The starting design is a 120-residue nanobody (VHH), modelled with its CDR3 loop lying along the first strand of a DUF302 domain-containing protein from Enterobacterales. Every structure and binding outcome described here is computed, and none comes from measurement.

Target sequence: MIKYESQYNYAQTRENLVNAVKEHQLVLFGEFDHAKAAENVNLRMPPTTVLVFGNPSVGTPLMLNQPDLALDLPFHVLIREQSGEKVIVAYKPASSLLQGGLDEASVQKLEKLEKLVRKVIDE

Starting nanobody: EVQLVESGGGLVQAGGSLRLSCAASGFTFSEMIMDWYRQAPGKQRVVVASIYPRGGANYSNSVKGRFTISRDNAKNTVYLQMNSLKPEDTAVYYCAARSLRVDLPGSQYWGQGTQVTVSS

Folding the sequences together gives this model.
Amino acid sequence: MIKYESQYNYAQTRENLVNAVKEHQLVLFGEFDHAKAAENVNLRMPPTTVLVFGNPSVGTPLMLNQPDLALDLPFHVLIREQSGEKVIVAYKPASSLLQGGLDEASVQKLEKLEKLVRKVIDE
Amino acid sequence: EVQLVESGGGLVQAGGSLRLSCAASGFTFSEMIMDWYRQAPGKQRVVVASIYPRGGANYSNSVKGRFTISRDNAKNTVYLQMNSLKPEDTAVYYCAARSLRVDLPGSQYWGQGTQVTVSS
């Protein structure tokens, strides 16, 4: 798992990533706000969310060739607040899919989304 | 071998200014977060400013508006411009470097410090 420290607070880090997804004409498939879900059952946790985004034009051919990739796609990015307001941005690298039989050229296409994460954690 | 060497400390009257420098070697400077810490007599070492690889900066409340951190990636050097100095700023100032990647087994590297004394 790759983890970065963000320069920005939690809300700004999340907003920067959402805006970058839109700016690069990617699809935001969903968001799993774990801290909000915890509140709905009267539990507390630090701010924690998962953004799920990608490009269907890239992902669809991959899944047609290897249908079980649908479990691992699209790209998932964790944003969470650690103690003292430090913000962590983390993801599983696309290179981890090589062991599942995804070829290097396909991994490189997916790795382009990882560069987006590196960009938004600092200016 | 990683080296961080601070310079520019000294004695200054309250209201004055100093500029600290930290020359770095032995790592890829342009990819590191650079910090300035200070340790006052009898106190714990605390961060006062941080600068990220693309130049964004964070400051502690005690120095915000008076201190400016900057970096020159071509010279592998980080600076701390210290204005409107107060006796409370008297401390040893340390340069530090740490990775933006927090998943790696990481070292935080330290300089040996430079003394700043602000007289009333």

Numbering is sequential along each chain rather than by an antibody scheme, and residues belong to the binder unless assigned to the target. In CDR3, Leu100 and Val102 form backbone hydrogen bonds with target Glu5 and Lys3, much as paired strands do. Arg101 rests against target Ile2 and Tyr4, Asp103 meets target Ile2 and Lys3, and Arg98 forms a salt bridge with target Glu5. In CDR2, Tyr52 hydrogen-bonds to the same glutamate, Asn58 bonds to the backbone of target Gln7, and Arg54 reaches target Asp122 and Glu123.

## Candidate 1: V102I

The replacement V102I is expected to give a weaker binder than the starting design. Val102 pairs with the backbone of target Lys3 and lies against that residue. Isoleucine adds just one carbon, yet the candidate cannot be placed reliably on the target, so no new contacts explain the loss.

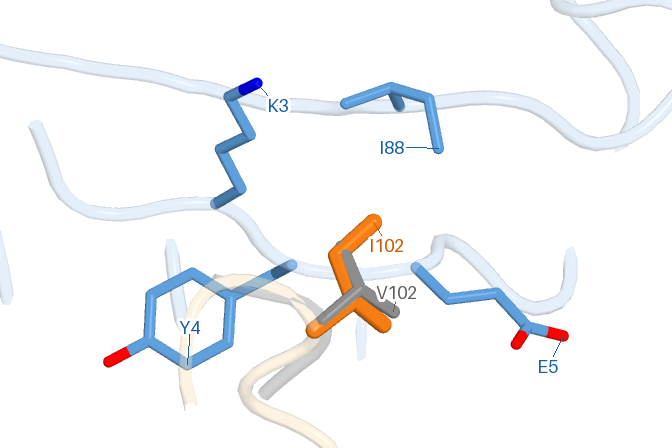
V102I beside target Lys3, Tyr4 and Glu5, with the old side chain gray, the new one orange and target residues blue. Here and below, any dashes link polar atoms that lie close in one sampled model; some don't hold up in repeat predictions, and the text doesn't count them.

## Candidate 2: R54K and G56R

Combining R54K with G56R comes out behind in the prediction. Lys54 leaves target Asp122 and Glu123 for target Gln7. Where Gly56 only grazes that glutamine, Arg56 reaches target Tyr8 and the backbone of target Glu85. Meanwhile Leu100 exchanges target Tyr4 and Ile121 for target Gln7, suggesting a shift that costs more than it gains.

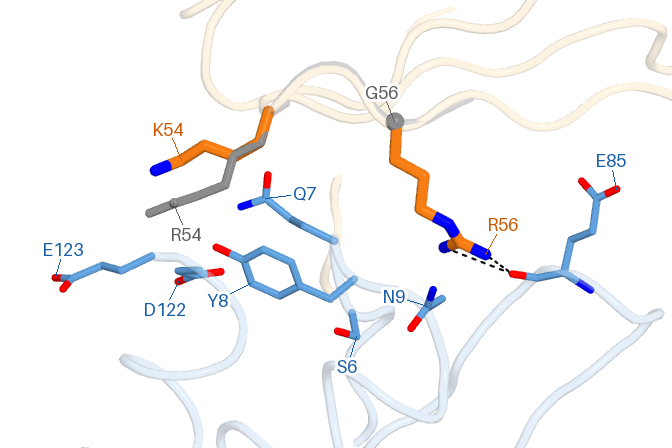
R54K and G56R, superposed near target Gln7, Tyr8, Glu85 and Asp122.

## Candidate 3: R101K and V102K

With R101K and V102K, the nanobody is far inferior by the score. The original pair covers target Ile2, Lys3 and Tyr4, whereas the lysines yield no dependable binding geometry. Placing a positive charge beside target Lys3 may be unfavorable, though the loss of Arg101 could also matter.

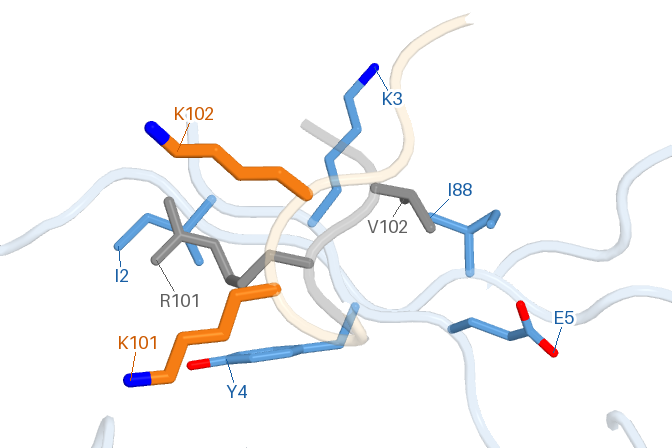
R101K and V102K, superposed near target Ile2, Lys3, Tyr4 and Glu5.

## Candidate 4: R54K and N58L

R54K together with N58L is about level in the prediction, and the starting design remains the running best. Lys54 again moves to target Gln7. Leu58 gives up the asparagine's hydrogen bond and instead lies against target Glu85 and Lys86, while Leu100 loses target Tyr4 and Ile121. The gains and losses may roughly cancel.

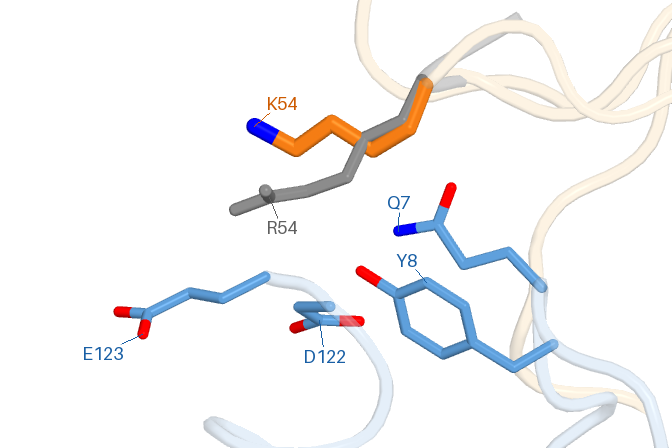
R54K, superposed near target Gln7, Tyr8, Asp122 and Glu123.

## Candidate 5: I33V and N58D

The candidate carrying I33V and N58D is expected to be a much weaker binder. Ile33 in CDR1 only brushes target Glu5, and Asn58 bonds to the backbone of target Gln7; where their replacements sit is uncertain. An aspartate could be repelled by target Glu85, but its effect cannot be separated from that of shortening Ile33.

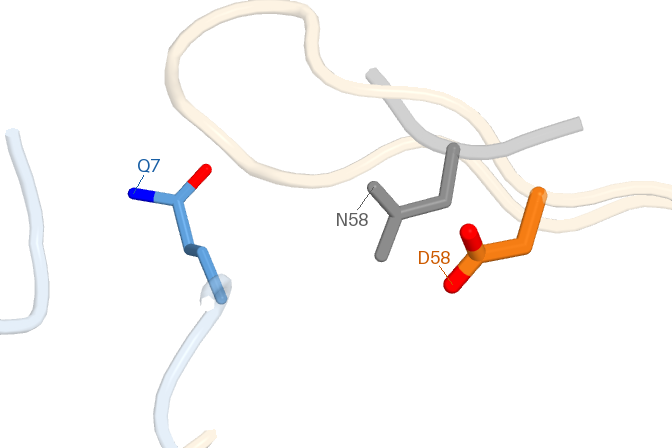
N58D beside target Gln7.

## Candidate 6: R54S and L100F

The prediction puts R54S with L100F far behind the running best. Leu100 fits among target Tyr4, Arg118 and Ile121, and Arg54 touches the target's C-terminal end. Phenylalanine may be too bulky, or serine too short, but there is no trustworthy model of the complex to distinguish these possibilities.

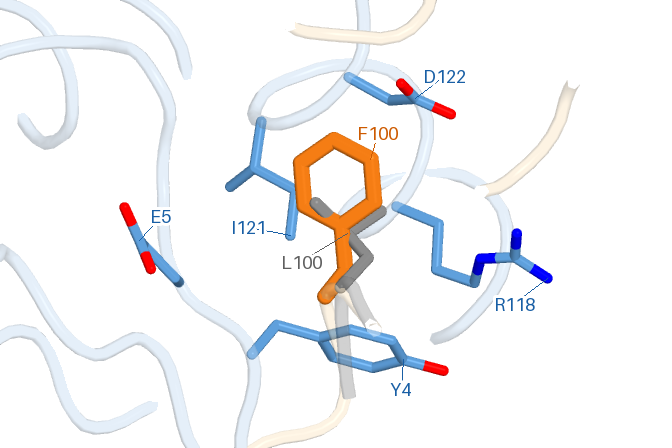
L100F among target Tyr4, Glu5, Arg118 and Ile121.

## Candidate 7: Y52F

Y52F leaves the score essentially unchanged and is not kept. Removing the hydroxyl eliminates the hydrogen bond to target Glu5, but the ring stays against target Glu5 and Gln7 and also meets target Ser6 and Asp122. The hydroxyl therefore seems dispensable here, perhaps because broader packing compensates.

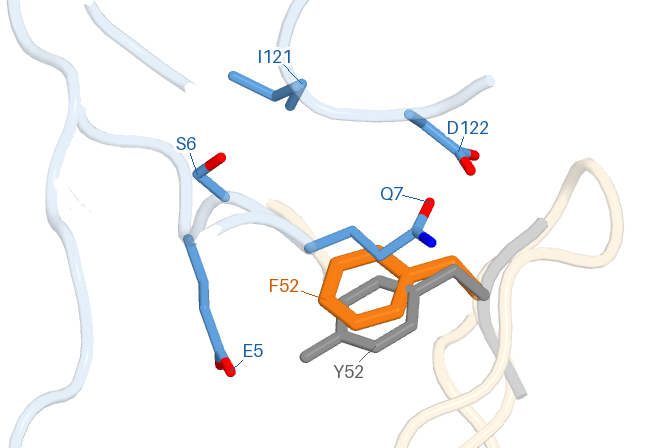
Y52F beside target Glu5, Ser6, Gln7 and Asp122.

## Candidate 8: G56R and N58L

Pairing G56R with N58L comes out ahead in the prediction and becomes the running best. Arg56 extends over target Tyr8 and Asn9 and bonds to the backbone of target Glu85. Leu58 lies against target Glu85 and Lys86, plausibly using the nonpolar parts of their side chains. Arg54 trades target Asp122 for target Gln7, which Pro53 now also touches, and Leu100 loses target Tyr4. Neither replacement brings a gain when paired with R54K in the starting design, so their value appears to depend on their neighbors.

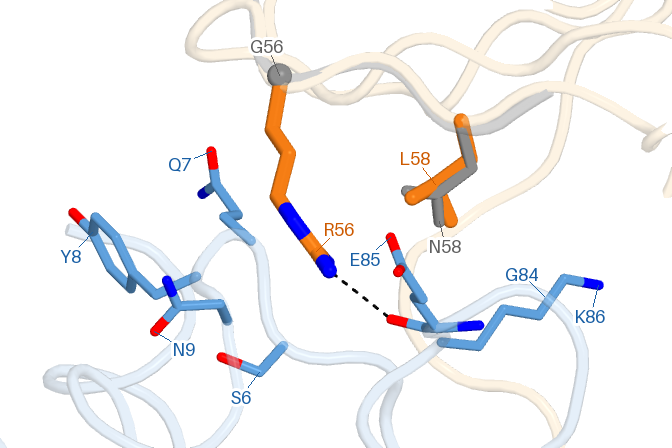
G56R and N58L, superposed near target Tyr8, Asn9, Glu85 and Lys86.

## Candidate 9: R98K

R98K is inferior by the score to the new running best. Like arginine, lysine forms a salt bridge with target Glu5 and sits near the positive target Lys86. The contacts do not explain the difference, although arginine's broad guanidinium group may engage the glutamate with better geometry.

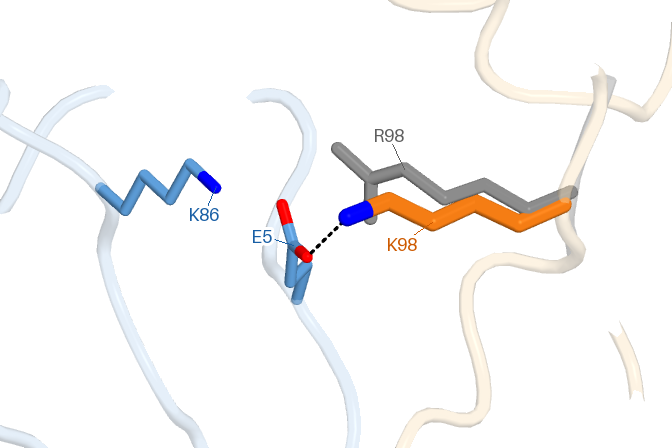
R98K near target Glu5 and Lys86.

## Candidate 10: Y52G and R54K

A much weaker binder is predicted from Y52G with R54K. Gly52 loses target Glu5 and scarcely reaches target Gln7, while Lys54 touches that glutamine without the arginine's hydrogen bonds. Since phenylalanine is tolerated at position 52, removal of the ring is a plausible cause, though it is not tested alone.

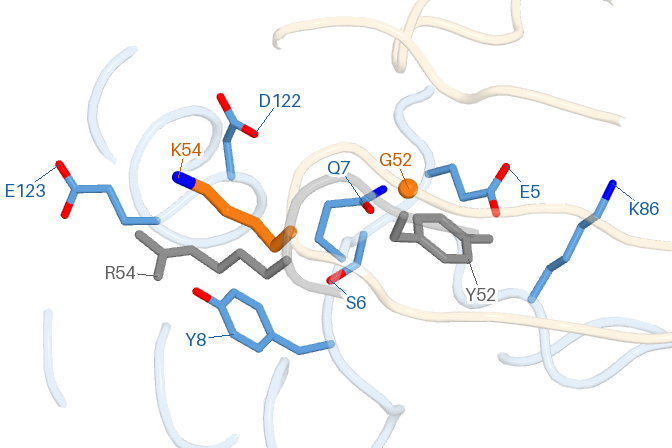
Y52G and R54K near target Glu5, Gln7 and Glu123.

## Candidate 11: R54K and V102I

R54K combined with V102I is superior by the score, and both are carried forward. Lys54 keeps the backbone hydrogen bond with target Gln7 but releases target Glu123. Ile102 retains the valine's contacts with target Lys3, Tyr4 and Glu5, and Leu100 loses its packing against target Glu5. No added contact accounts for the gain. V102I alone is unfavorable in the starting design, so its effect seems to depend on the surrounding sequence.

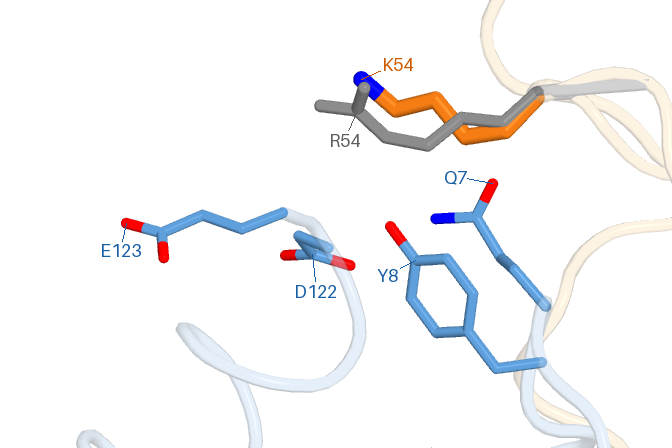
R54K beside target Gln7, Tyr8, Asp122 and Glu123.

## Candidate 12: Y52R and I102V

Introducing Y52R and I102V leaves the candidate far behind in the prediction. Tyr52 and Ile102 both touch target Glu5 in the running best, but their replacements give no credible placement. Although arginine could in principle pair with that glutamate, complementary charge appears insufficient in this combination.

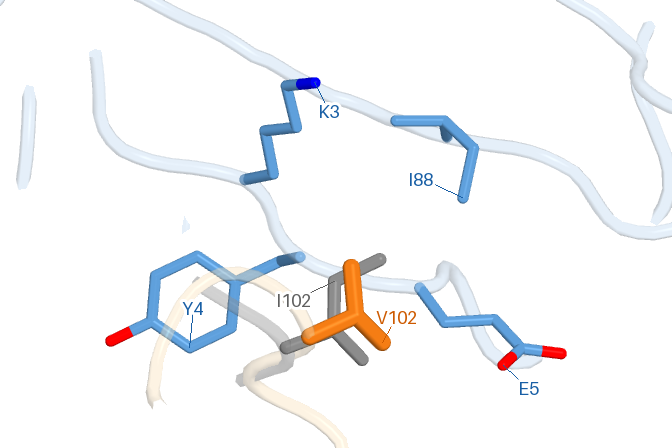
I102V beside target Lys3, Tyr4, Glu5 and Ile88.

## Candidate 13: S99P

With S99P, the nanobody is expected to be a stronger binder, and it becomes the running best. Neither serine nor proline makes lasting contact with the target, so the benefit is presumably indirect. Proline restricts backbone rotation and may hold CDR3 in a suitable shape between Arg98 and Leu100, both of which engage target Glu5.

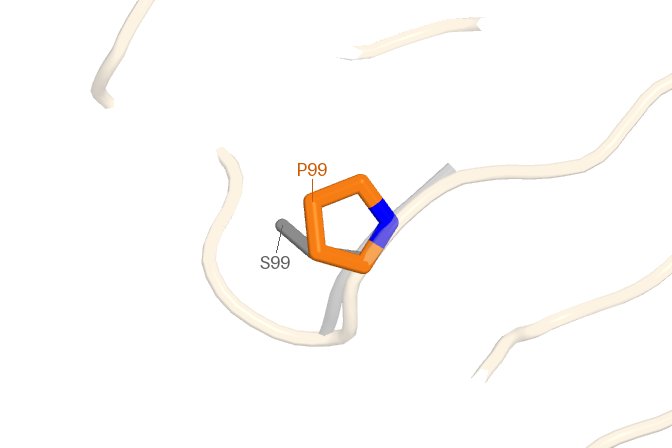
S99P, with no target residue close enough to be drawn.

## Candidate 14: L58N and I102V

Restoring two starting residues through L58N and I102V is far inferior by the score. Asn58 only skims target Glu85 and loses target Lys86. Val102 still pairs with and touches target Lys3 but no longer reaches target Tyr4 or Glu5. Reduced packing is a likely explanation, though the share of each site is unknown.

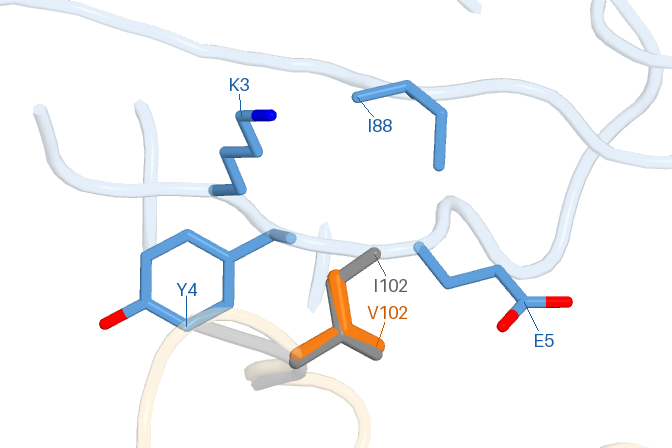
I102V near target Lys3, Tyr4, Glu5 and Ile88.

## Candidate 15: Y52N and D103E

Y52N with D103E is predicted to bind much more weakly than the running best. Asn52 bonds to the backbone of target Gln7 but loses target Glu5, as does Ile102. Glu103 keeps the hydrogen bond to the backbone of target Lys3 without the aspartate's packing there. New contacts between Lys54 and target Glu123 apparently do not make up for these losses.

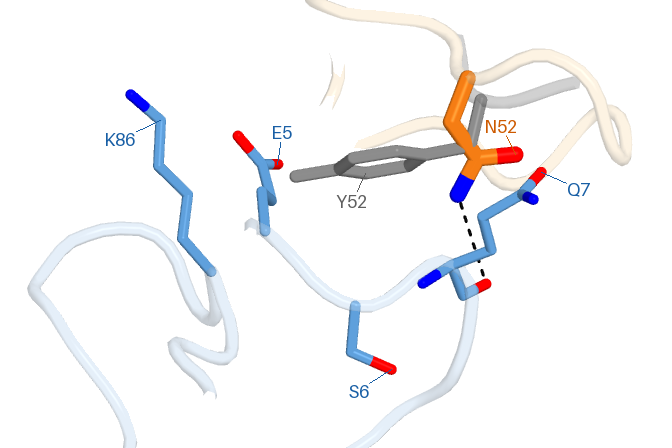
Y52N beside target Glu5, Ser6, Gln7 and Lys86.

## The final design and the target's preferences

The best design overall is candidate 13, which carries R54K, G56R, N58L, S99P and V102I. It comes out far ahead of the starting design in the prediction, and its interface is modelled with confidence.

Final nanobody: EVQLVESGGGLVQAGGSLRLSCAASGFTFSEMIMDWYRQAPGKQRVVVASIYPKGRALYSNSVKGRFTISRDNAKNTVYLQMNSLKPEDTAVYYCAARPLRIDLPGSQYWGQGTQVTVSS

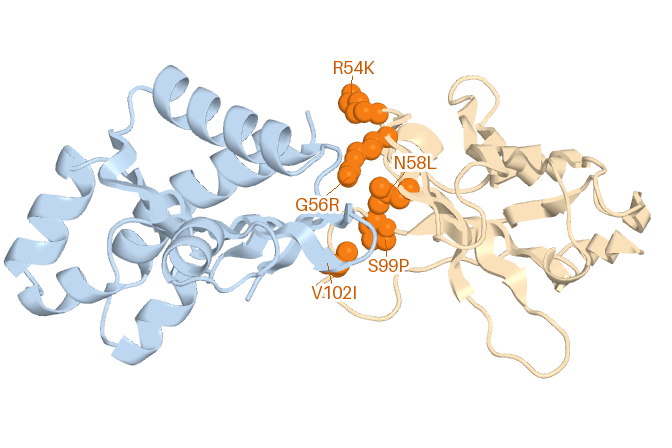
The final complex, with the target pale blue, the binder pale orange and side chains that differ from the start as orange spheres.

The predictions favor a binder whose CDR3 backbone pairs with target Glu5 and Lys3 through positions 100 and 102. Aliphatic side chains suit these positions, with leucine at 100 and, alongside the revised CDR2, isoleucine at 102. Arg101 and Asp103 cover the beginning of the target's strand, and proline is preferred at 99. Around target Glu5, the favored arrangement is arginine at 98 and an aromatic ring at 52. In CDR2, Arg56 and Leu58 together extend the interface to target Tyr8, Asn9, Glu85 and Lys86, while a long basic residue at 54 lies against target Gln7.

The predictions disfavor lysine at 98. On the less direct evidence of paired replacements, they also argue against removing the ring at 52, aspartate at 58, phenylalanine at 100 and lysines at 101 and 102. Even conservative replacements at 54 and 102 fare differently in different combinations, so each is best judged in the design that will carry it.